A glutamate on a loop of the target, an SseB-like type III secretion system protein from Lentzea, marks this site: the starting nanobody holds it with framework residues rather than with its CDR loops. All structures and changes in binding described here come from computational prediction, not from experiment.

Target sequence: MHDENEAVAHARRYREGGGNPEAFLRAFRESTVYLQRIDPLSLPVVSIEGLNWLAAFSSPERLQEHLAARGESTEAHYLAVTGERLLDHYLPALPRNTGVVFDNGAEHMMSLPPVRGIVADELAVDA

Starting nanobody: EVQLVESGGGLVQAGGSLRLFCAASGFSVSTNNMAWLRQAPGKRREWVALISFFGNPAYADSVKDRFTISRDNAKNTVSLQMNSLKPEDTAIYFCARLLMGDNNLWGQGTQVTVSS

Predicted complex (target, then binder):
């Protein structure tokens, strides 16, 4: 399978100083991302420094690597959704001020804080 | 090697203004989400203002309309303009590159003291 995840490609380009943040966000929204699911009704949100974060991964393999690096069980269920559905559908159901971290632990990691232009305006920390 | 160096802290009377600066090296502020956090005596460190890699700012409720975060991509700096300062703004202020978990990078901080 030819897997040239455009979100990953744009994230790498951006981190190297040659990227376009609008292009990354568009590619992220169109891509499939993988989320750890703790149980059927909840997603693992981490509170750090007064902001909430949800890790989203470009592949199940990246998710497994993240869990293994943290010493966590690999028996986790995952949810596969588009970045668009994550930002527009799932975030509204999570605690306020929740952002997304794309591919946590990878060199191309990108944080998507809960601000205007990234999340829906009503979800932004200063809405 | 990546570094953040904060400056501009000091003593100021309530109602006054102060501008903090953060010089970044080893990475570009334009390609990162940058933030100011503060730690008041006896309290946990909390975020105060952030500027996304798009350049969109956001503020904690306690400082909204009083503080302004901005960045200068050419000088690779981030600044925090603090107006209408209150004694409750007294804290050590840290500039940070926002990463999840233990990977946040910040400097030594700069002290801001607001006297009544």
């Amino acid at each position: 399978m030819h897997d040239e995840n455009e979100a990953v490609a744009h994230a790498r380009r951006y981190r190297e100083g040659g990227g376009n943040p609008e292009a990354f966000l568009r590619a992220f929204r169109e891509s499939t991302v993988y989320l750890q699911r703790i149980d059927p009704l909840s997603l693992p949100v981490v509170s750090i420094e007064g902001l909430n974060w949800l890790a989203a991964f470009s592949s199940p393999e990246r998710l497994q690597e993240h869990l293994a690096a943290r010493g966590e069980s690999t028996e986790a269920h995952y949810l596969a959704v588009t970045g668009e559905r994550l930002l527009d559908h799932y975030l509204p159901a999570l605690p306020r001020n929740t952002g997304v971290v794309f591919d946590n632990g990878a060199e191309h990691m990108m944080s998507l804080p809960p601000v205007r232009g990234i999340v829906a305006d009503e979800l932004a920390v200063d809405a | 090697e990546v570094q953040l160096v904060e400056s501009g802290g000091g003593l100021v009377q309530a109602g006054g203004s102060l501008r903090l600066f953060c010089a970044a090296s080893g990475f570009s502020v334009s390609t990162n989400n940058m933030a100011w956090l503060r730690q008041a005596p006896g309290k946990r460190r909390e975020w105060v203002a952030l500027i996304s890699f798009f350049g969109n700012p956001a503020y904690a409720d306690s400082v909204k309309d009083r503080f302004t975060i901005s960045r200068d991509n050419a000088k690779n700096t981030v600044s925090l303009q603090m107006n209408s300062l209150k004694p409750e703004d007294t804290a050590i202020y840290f500039c940070a590159r926002l990463l999840m978990g233990d990977n946040n990078l910040w400097g030594q901080g700069t002290q801001v003291t607001v006297s009544s």

Numbering is sequential along each chain and follows no antibody scheme. The glutamate, target E49, forms a salt bridge with binder R45 and a backbone hydrogen bond with binder W47. In CDR2, binder F53 lies among target Y14, P21, F24, M110 and L112. Every mutation is in the binder, and each variant is built on the running best, initially the starting design.

## Variant 1: N33Y+S52R

N33Y+S52R is predicted to be strongly deleterious. In the starting design, N33 of CDR1 hydrogen-bonds to the backbone of target S111 and rests against P113, while S52 of CDR2 grazes target P113, V115 and I118. The variant has no reliable pose, so crowding by the larger side chains is only an inference.

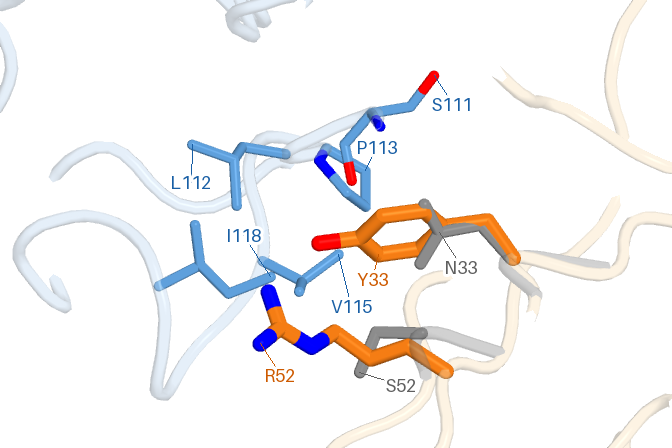
N33Y+S52R laid onto the earlier pose, with old side chains gray, new ones orange, and target residues, including S111, P113 and V115, blue. Here and below, any dashes link polar atoms that lie close in one sampled model; the discussion ignores those that don't recur across predictions.

## Variant 2: S52V+A58K

S52V+A58K ranks far worse than the starting design. Binder A58 originally sits against target V115, and the mutated complex cannot be modelled with confidence. A charged lysine may suit that nonpolar neighbour poorly, or the branched valine may not fit where serine does.

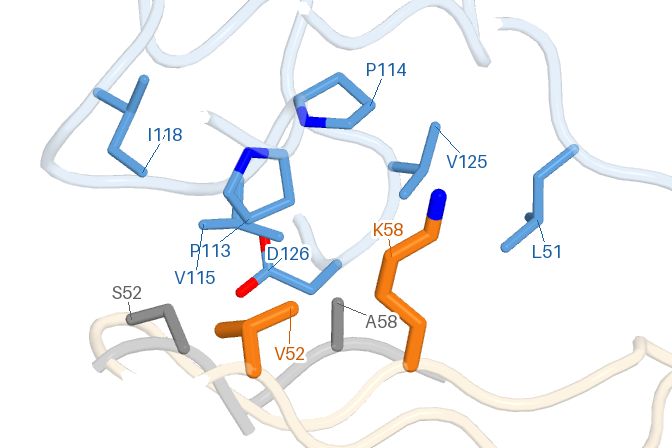
S52V+A58K beside target P113, V115, I118 and D126.

## Variant 3: F54I+L98W

F54I+L98W comes out far ahead in the prediction and becomes the running best. In CDR3, L98 only brushes target S111, whereas W98 lies against target L51 and W53. In CDR2, I54 gives up the phenylalanine's contacts with target P21, E22 and L25, keeps I118 and adds G117.

Hydrogen bonds from binder S30, N32 and W47 to target Y14, R15 and G50, respectively, are lost. Burial of the broad indole ring plausibly outweighs this, although neither mutation is tested alone.

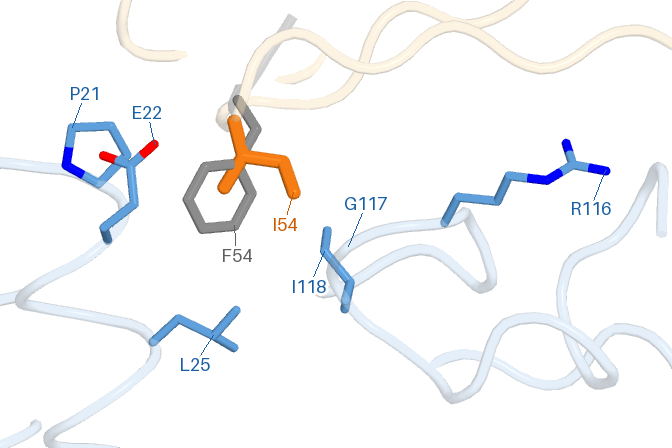
F54I among target P21, L25, G117 and I118.

## Variant 4: N33D+P57I

The predicted effect of N33D+P57I is strongly negative. Binder P57 has only a marginal contact with target D126, and the variant yields no dependable structure. Aspartate lacks asparagine's hydrogen-bond donor, which may matter at the backbone of target S111, while removing proline may loosen CDR2.

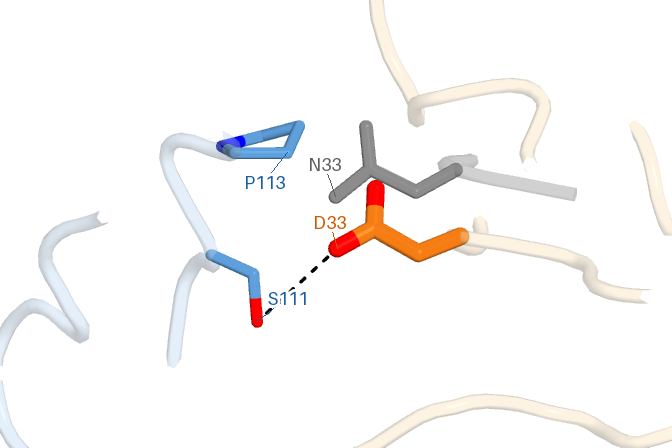
N33D next to target S111 and P113.

## Variant 5: N56T+M100F

N56T+M100F is predicted to be beneficial, and both mutations are carried forward. T56 in CDR2 preserves the hydrogen bond to the backbone of target R116 and adds packing against V115. F100 in CDR3 retains the methionine's contacts with target I48, W53 and V101 and also reaches N104. Either may help by extending a fit that already exists.

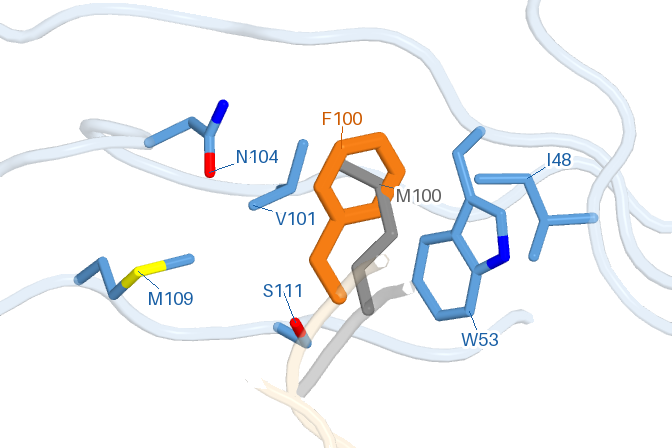
M100F with target I48, W53, V101 and N104.

## Variant 6: S52N+L99F

S52N+L99F falls far behind in the prediction. In the running best, L99 of CDR3 lies against target M109 and M110, and its backbone hydrogen-bonds to S111. The variant's placement is uncertain, so any cost of the aromatic ring cannot be separated from that of enlarging S52.

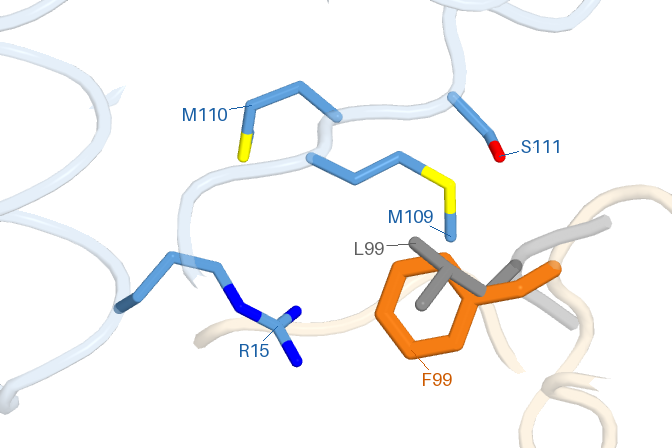
L99F near target R15, M109, M110 and S111.

## Variant 7: L50N+S52V

L50N+S52V ranks far below the running best. L50 in CDR2 normally covers target P113 and V115, a nonpolar surface that an amide would probably match less well. No trustworthy pose emerges, however, and S52V, shared with variant 2, could also be responsible.

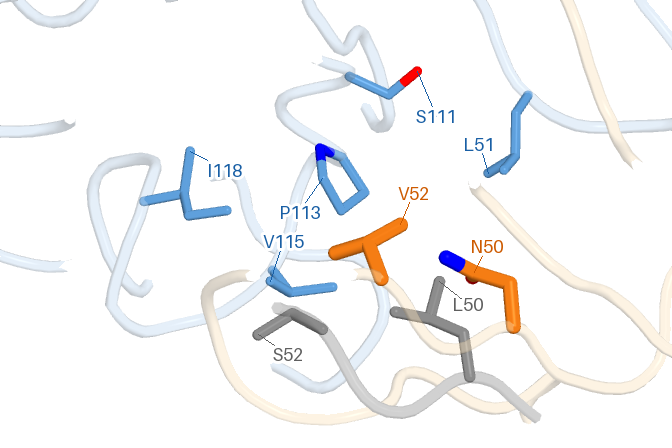
L50N+S52V facing target P113, V115 and I118.

## Variant 8: G101E

G101E has a positive predicted effect and joins the running best. The CDR3 glycine scarcely reaches target I48, but glutamate packs against it and forms a salt bridge with target R70. Binder W98 also gains contact with target E49, while binder I54 loses target P21. This lone mutation probably works through both parts of its side chain, with methylenes meeting the isoleucine and the carboxylate meeting the arginine.

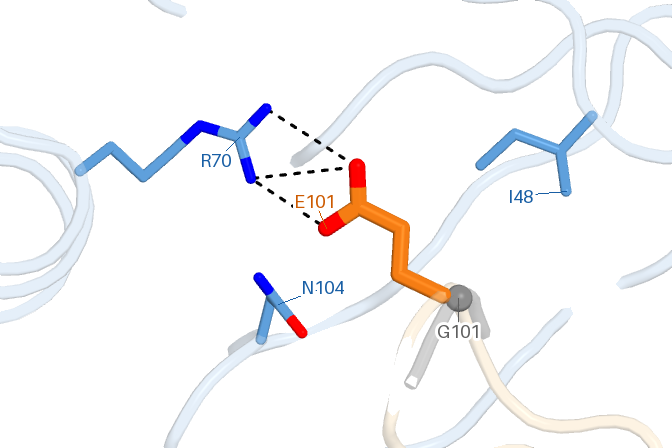
G101E with target I48, R70 and N104.

## Variant 9: N33P+S52D

For N33P+S52D, the prediction is strongly deleterious, with no well-defined binding mode. Proline cannot reproduce the asparagine side chain's hydrogen bond to target S111, and aspartate would bring a charge close to nonpolar target P113, V115 and I118. Either could account for the loss.

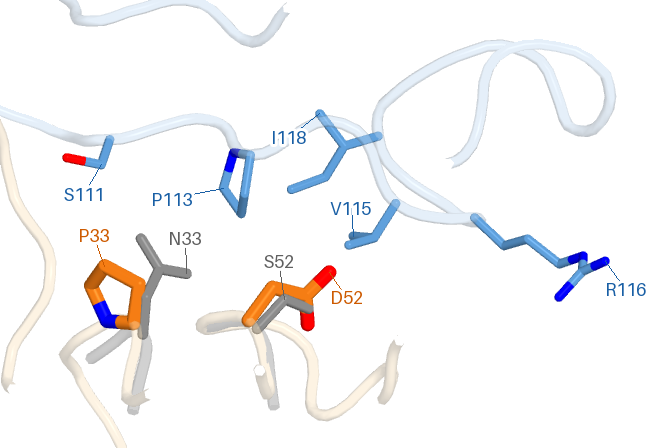
N33P+S52D beside target S111, P113, V115 and I118.

## Variant 10: W98F+L99E

W98F+L99E comes out far behind in the prediction. F98 touches the same target residues as tryptophan: E49, L51 and W53. E99 gains a salt bridge with target R15 and still contacts M109 and S111, but leaves M110. The backbone hydrogen bond between binder W47 and target E49 also disappears. The new ion pair apparently cannot repay these losses, the smaller ring or the cost of stripping water from a carboxylate.

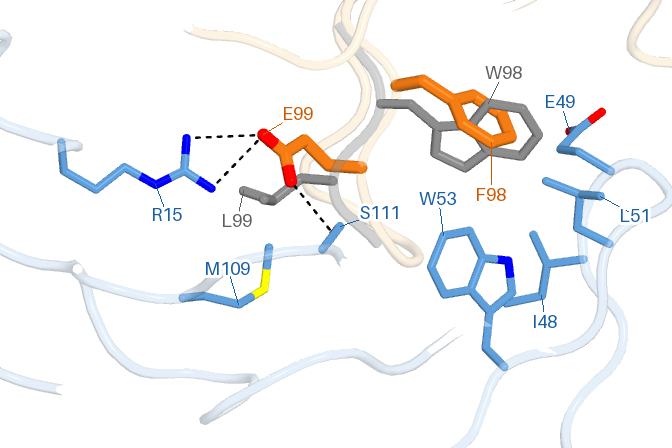
W98F+L99E among target R15, E49, L51, W53 and M109.

## Variant 11: F100Y

F100Y is predicted to be neutral, so phenylalanine stays. Tyrosine keeps the contacts with target I48, W53, V101 and N104 but loses V46. Its hydroxyl gains no hydrogen bond to the target, suggesting that the ring does the useful work.

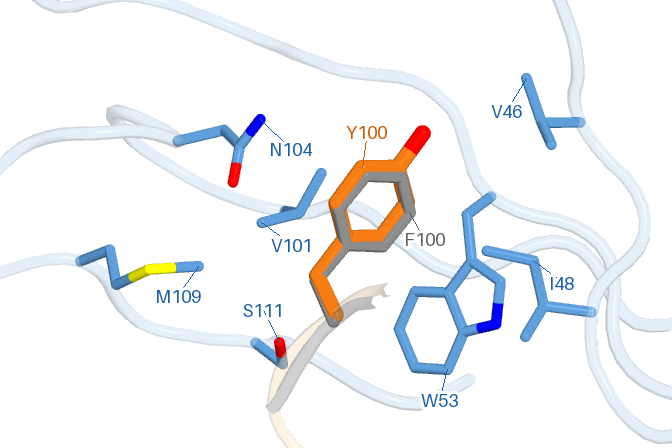
F100Y with target V46, I48, W53, V101 and N104.

## Variant 12: S52N+L99Y

S52N+L99Y has a large negative predicted effect. As in variant 6, a ring replaces the leucine beside target M109 and M110, and the binder cannot be placed reliably. Because both variants contain S52N, neither shows that position 99 itself rejects aromatic residues.

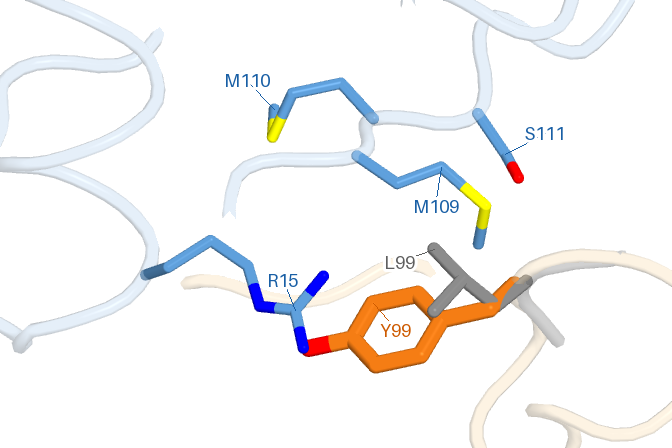
L99Y near target R15, M109, M110 and S111.

## Variant 13: N32W+F53M

N32W+F53M ranks level with the running best and is not retained. In CDR1, N32 hardly meets target Y14, whereas W32 packs against both Y14 and R15. M53 keeps target Y14, P21 and F24 and adds L25, but loses M110, L112, P113, I118 and the backbone hydrogen bond to Y14. A gain at one position may offset a loss at the other.

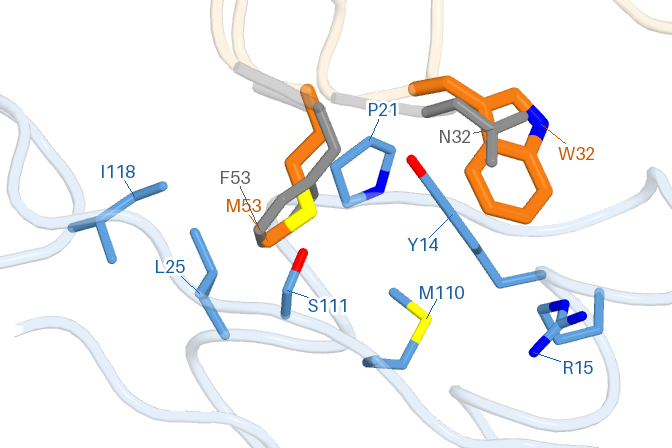
N32W+F53M among target Y14, R15, P21 and L25.

## Variant 14: N33G+Y59F

N33G+Y59F is predicted to be highly deleterious. Glycine loses the hydrogen bond to target S111 and the packing against P113, while F59 in CDR2 loses the tyrosine's faint contact with target D126. Binder L99 also lets go of target M110 and S111. This suggests that N33 helps seat the binder along that strand, though Y59F may contribute to the decline.

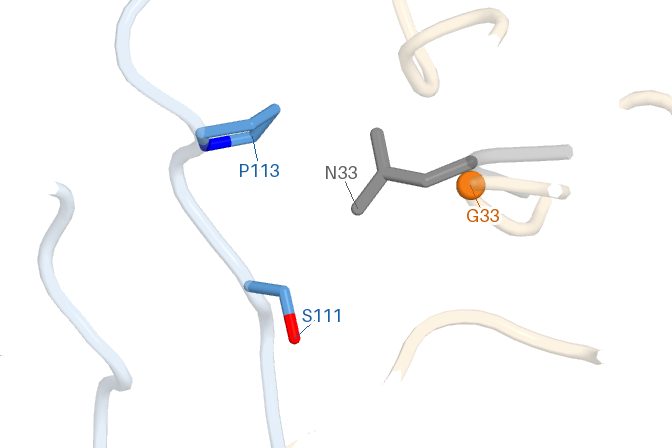
N33G next to target S111 and P113.

## Variant 15: S52Y+E101W

S52Y+E101W ranks much worse, and its modelled pose is too uncertain to interpret. Tryptophan cannot form the salt bridge that E101 makes with target R70, and tyrosine may be too bulky for the serine's place beside target P113, V115 and I118.

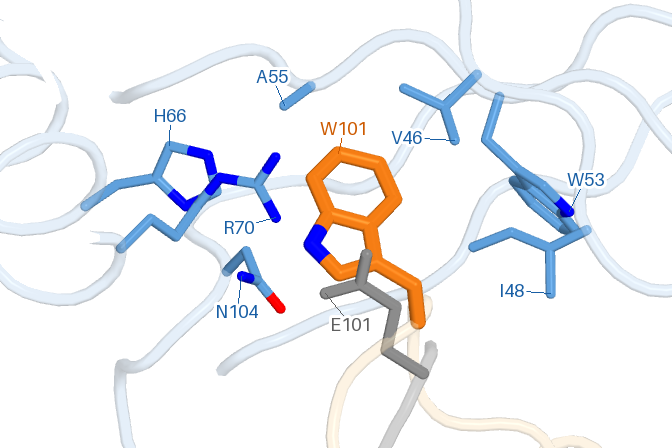
E101W with target I48, W53, H66 and R70.

## Variant 16: F100W+E101D

The prediction puts F100W+E101D far behind. W100 keeps the phenylalanine's partners and adds target H66, while the shorter D101 retains the salt bridge with target R70 but no longer covers I48. Binder L99 also loses target M110, although new hydrogen bonds appear elsewhere. These contacts do not readily explain so large a drop.

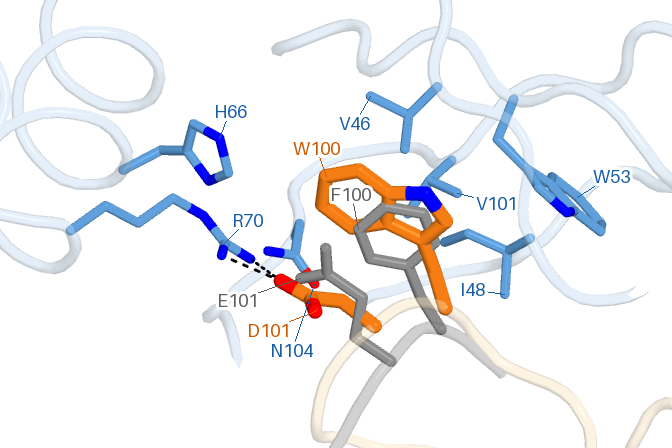
F100W+E101D among target I48, W53, H66 and R70.

## The resulting design

The best design overall is variant 8, which carries F54I+N56T+L98W+M100F+G101E. It ranks far better than the start, and its interface is predicted with confidence.

Final sequence: EVQLVESGGGLVQAGGSLRLFCAASGFSVSTNNMAWLRQAPGKRREWVALISFIGTPAYADSVKDRFTISRDNAKNTVSLQMNSLKPEDTAIYFCARWLFEDNNLWGQGTQVTVSS

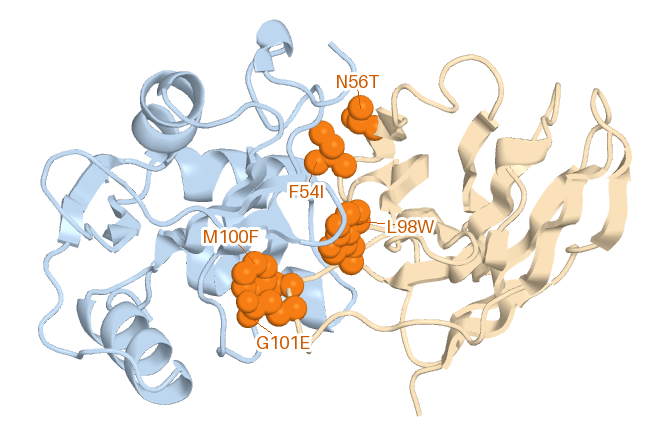
The whole final complex, with the target pale blue, the binder pale orange and side chains that differ from the start as orange spheres.

## What the target asks of a binder

The predictions favor a largely hydrophobic CDR3: tryptophan at 98 against target L51 and W53, leucine at 99 against target M109 and M110, and phenylalanine or tyrosine at 100 against target I48, W53 and V101. At 101 they favor glutamate, which reaches both target I48 and R70.

In CDR2, the favored design sets L50, I54, T56 and A58 along the target loop from P113 to I118, with a large hydrophobic residue at 53 beside target Y14 and F24. It keeps the amide of binder N33 bonded to the backbone of target S111. Framework L37, R45 and W47 hold target E49, although no variant tests them.

The predictions argue against replacing binder S52 or N33: every such variant ranks far worse, though always with a second mutation present. S52 suggests that a residue with little contact may still need to stay small. With the same caveat, they disfavor polar or charged replacements at binder 50, 58 and 99, and tryptophan at 100 paired with aspartate at 101. An added salt bridge is favored where it comes with packing, and not where packing is lost.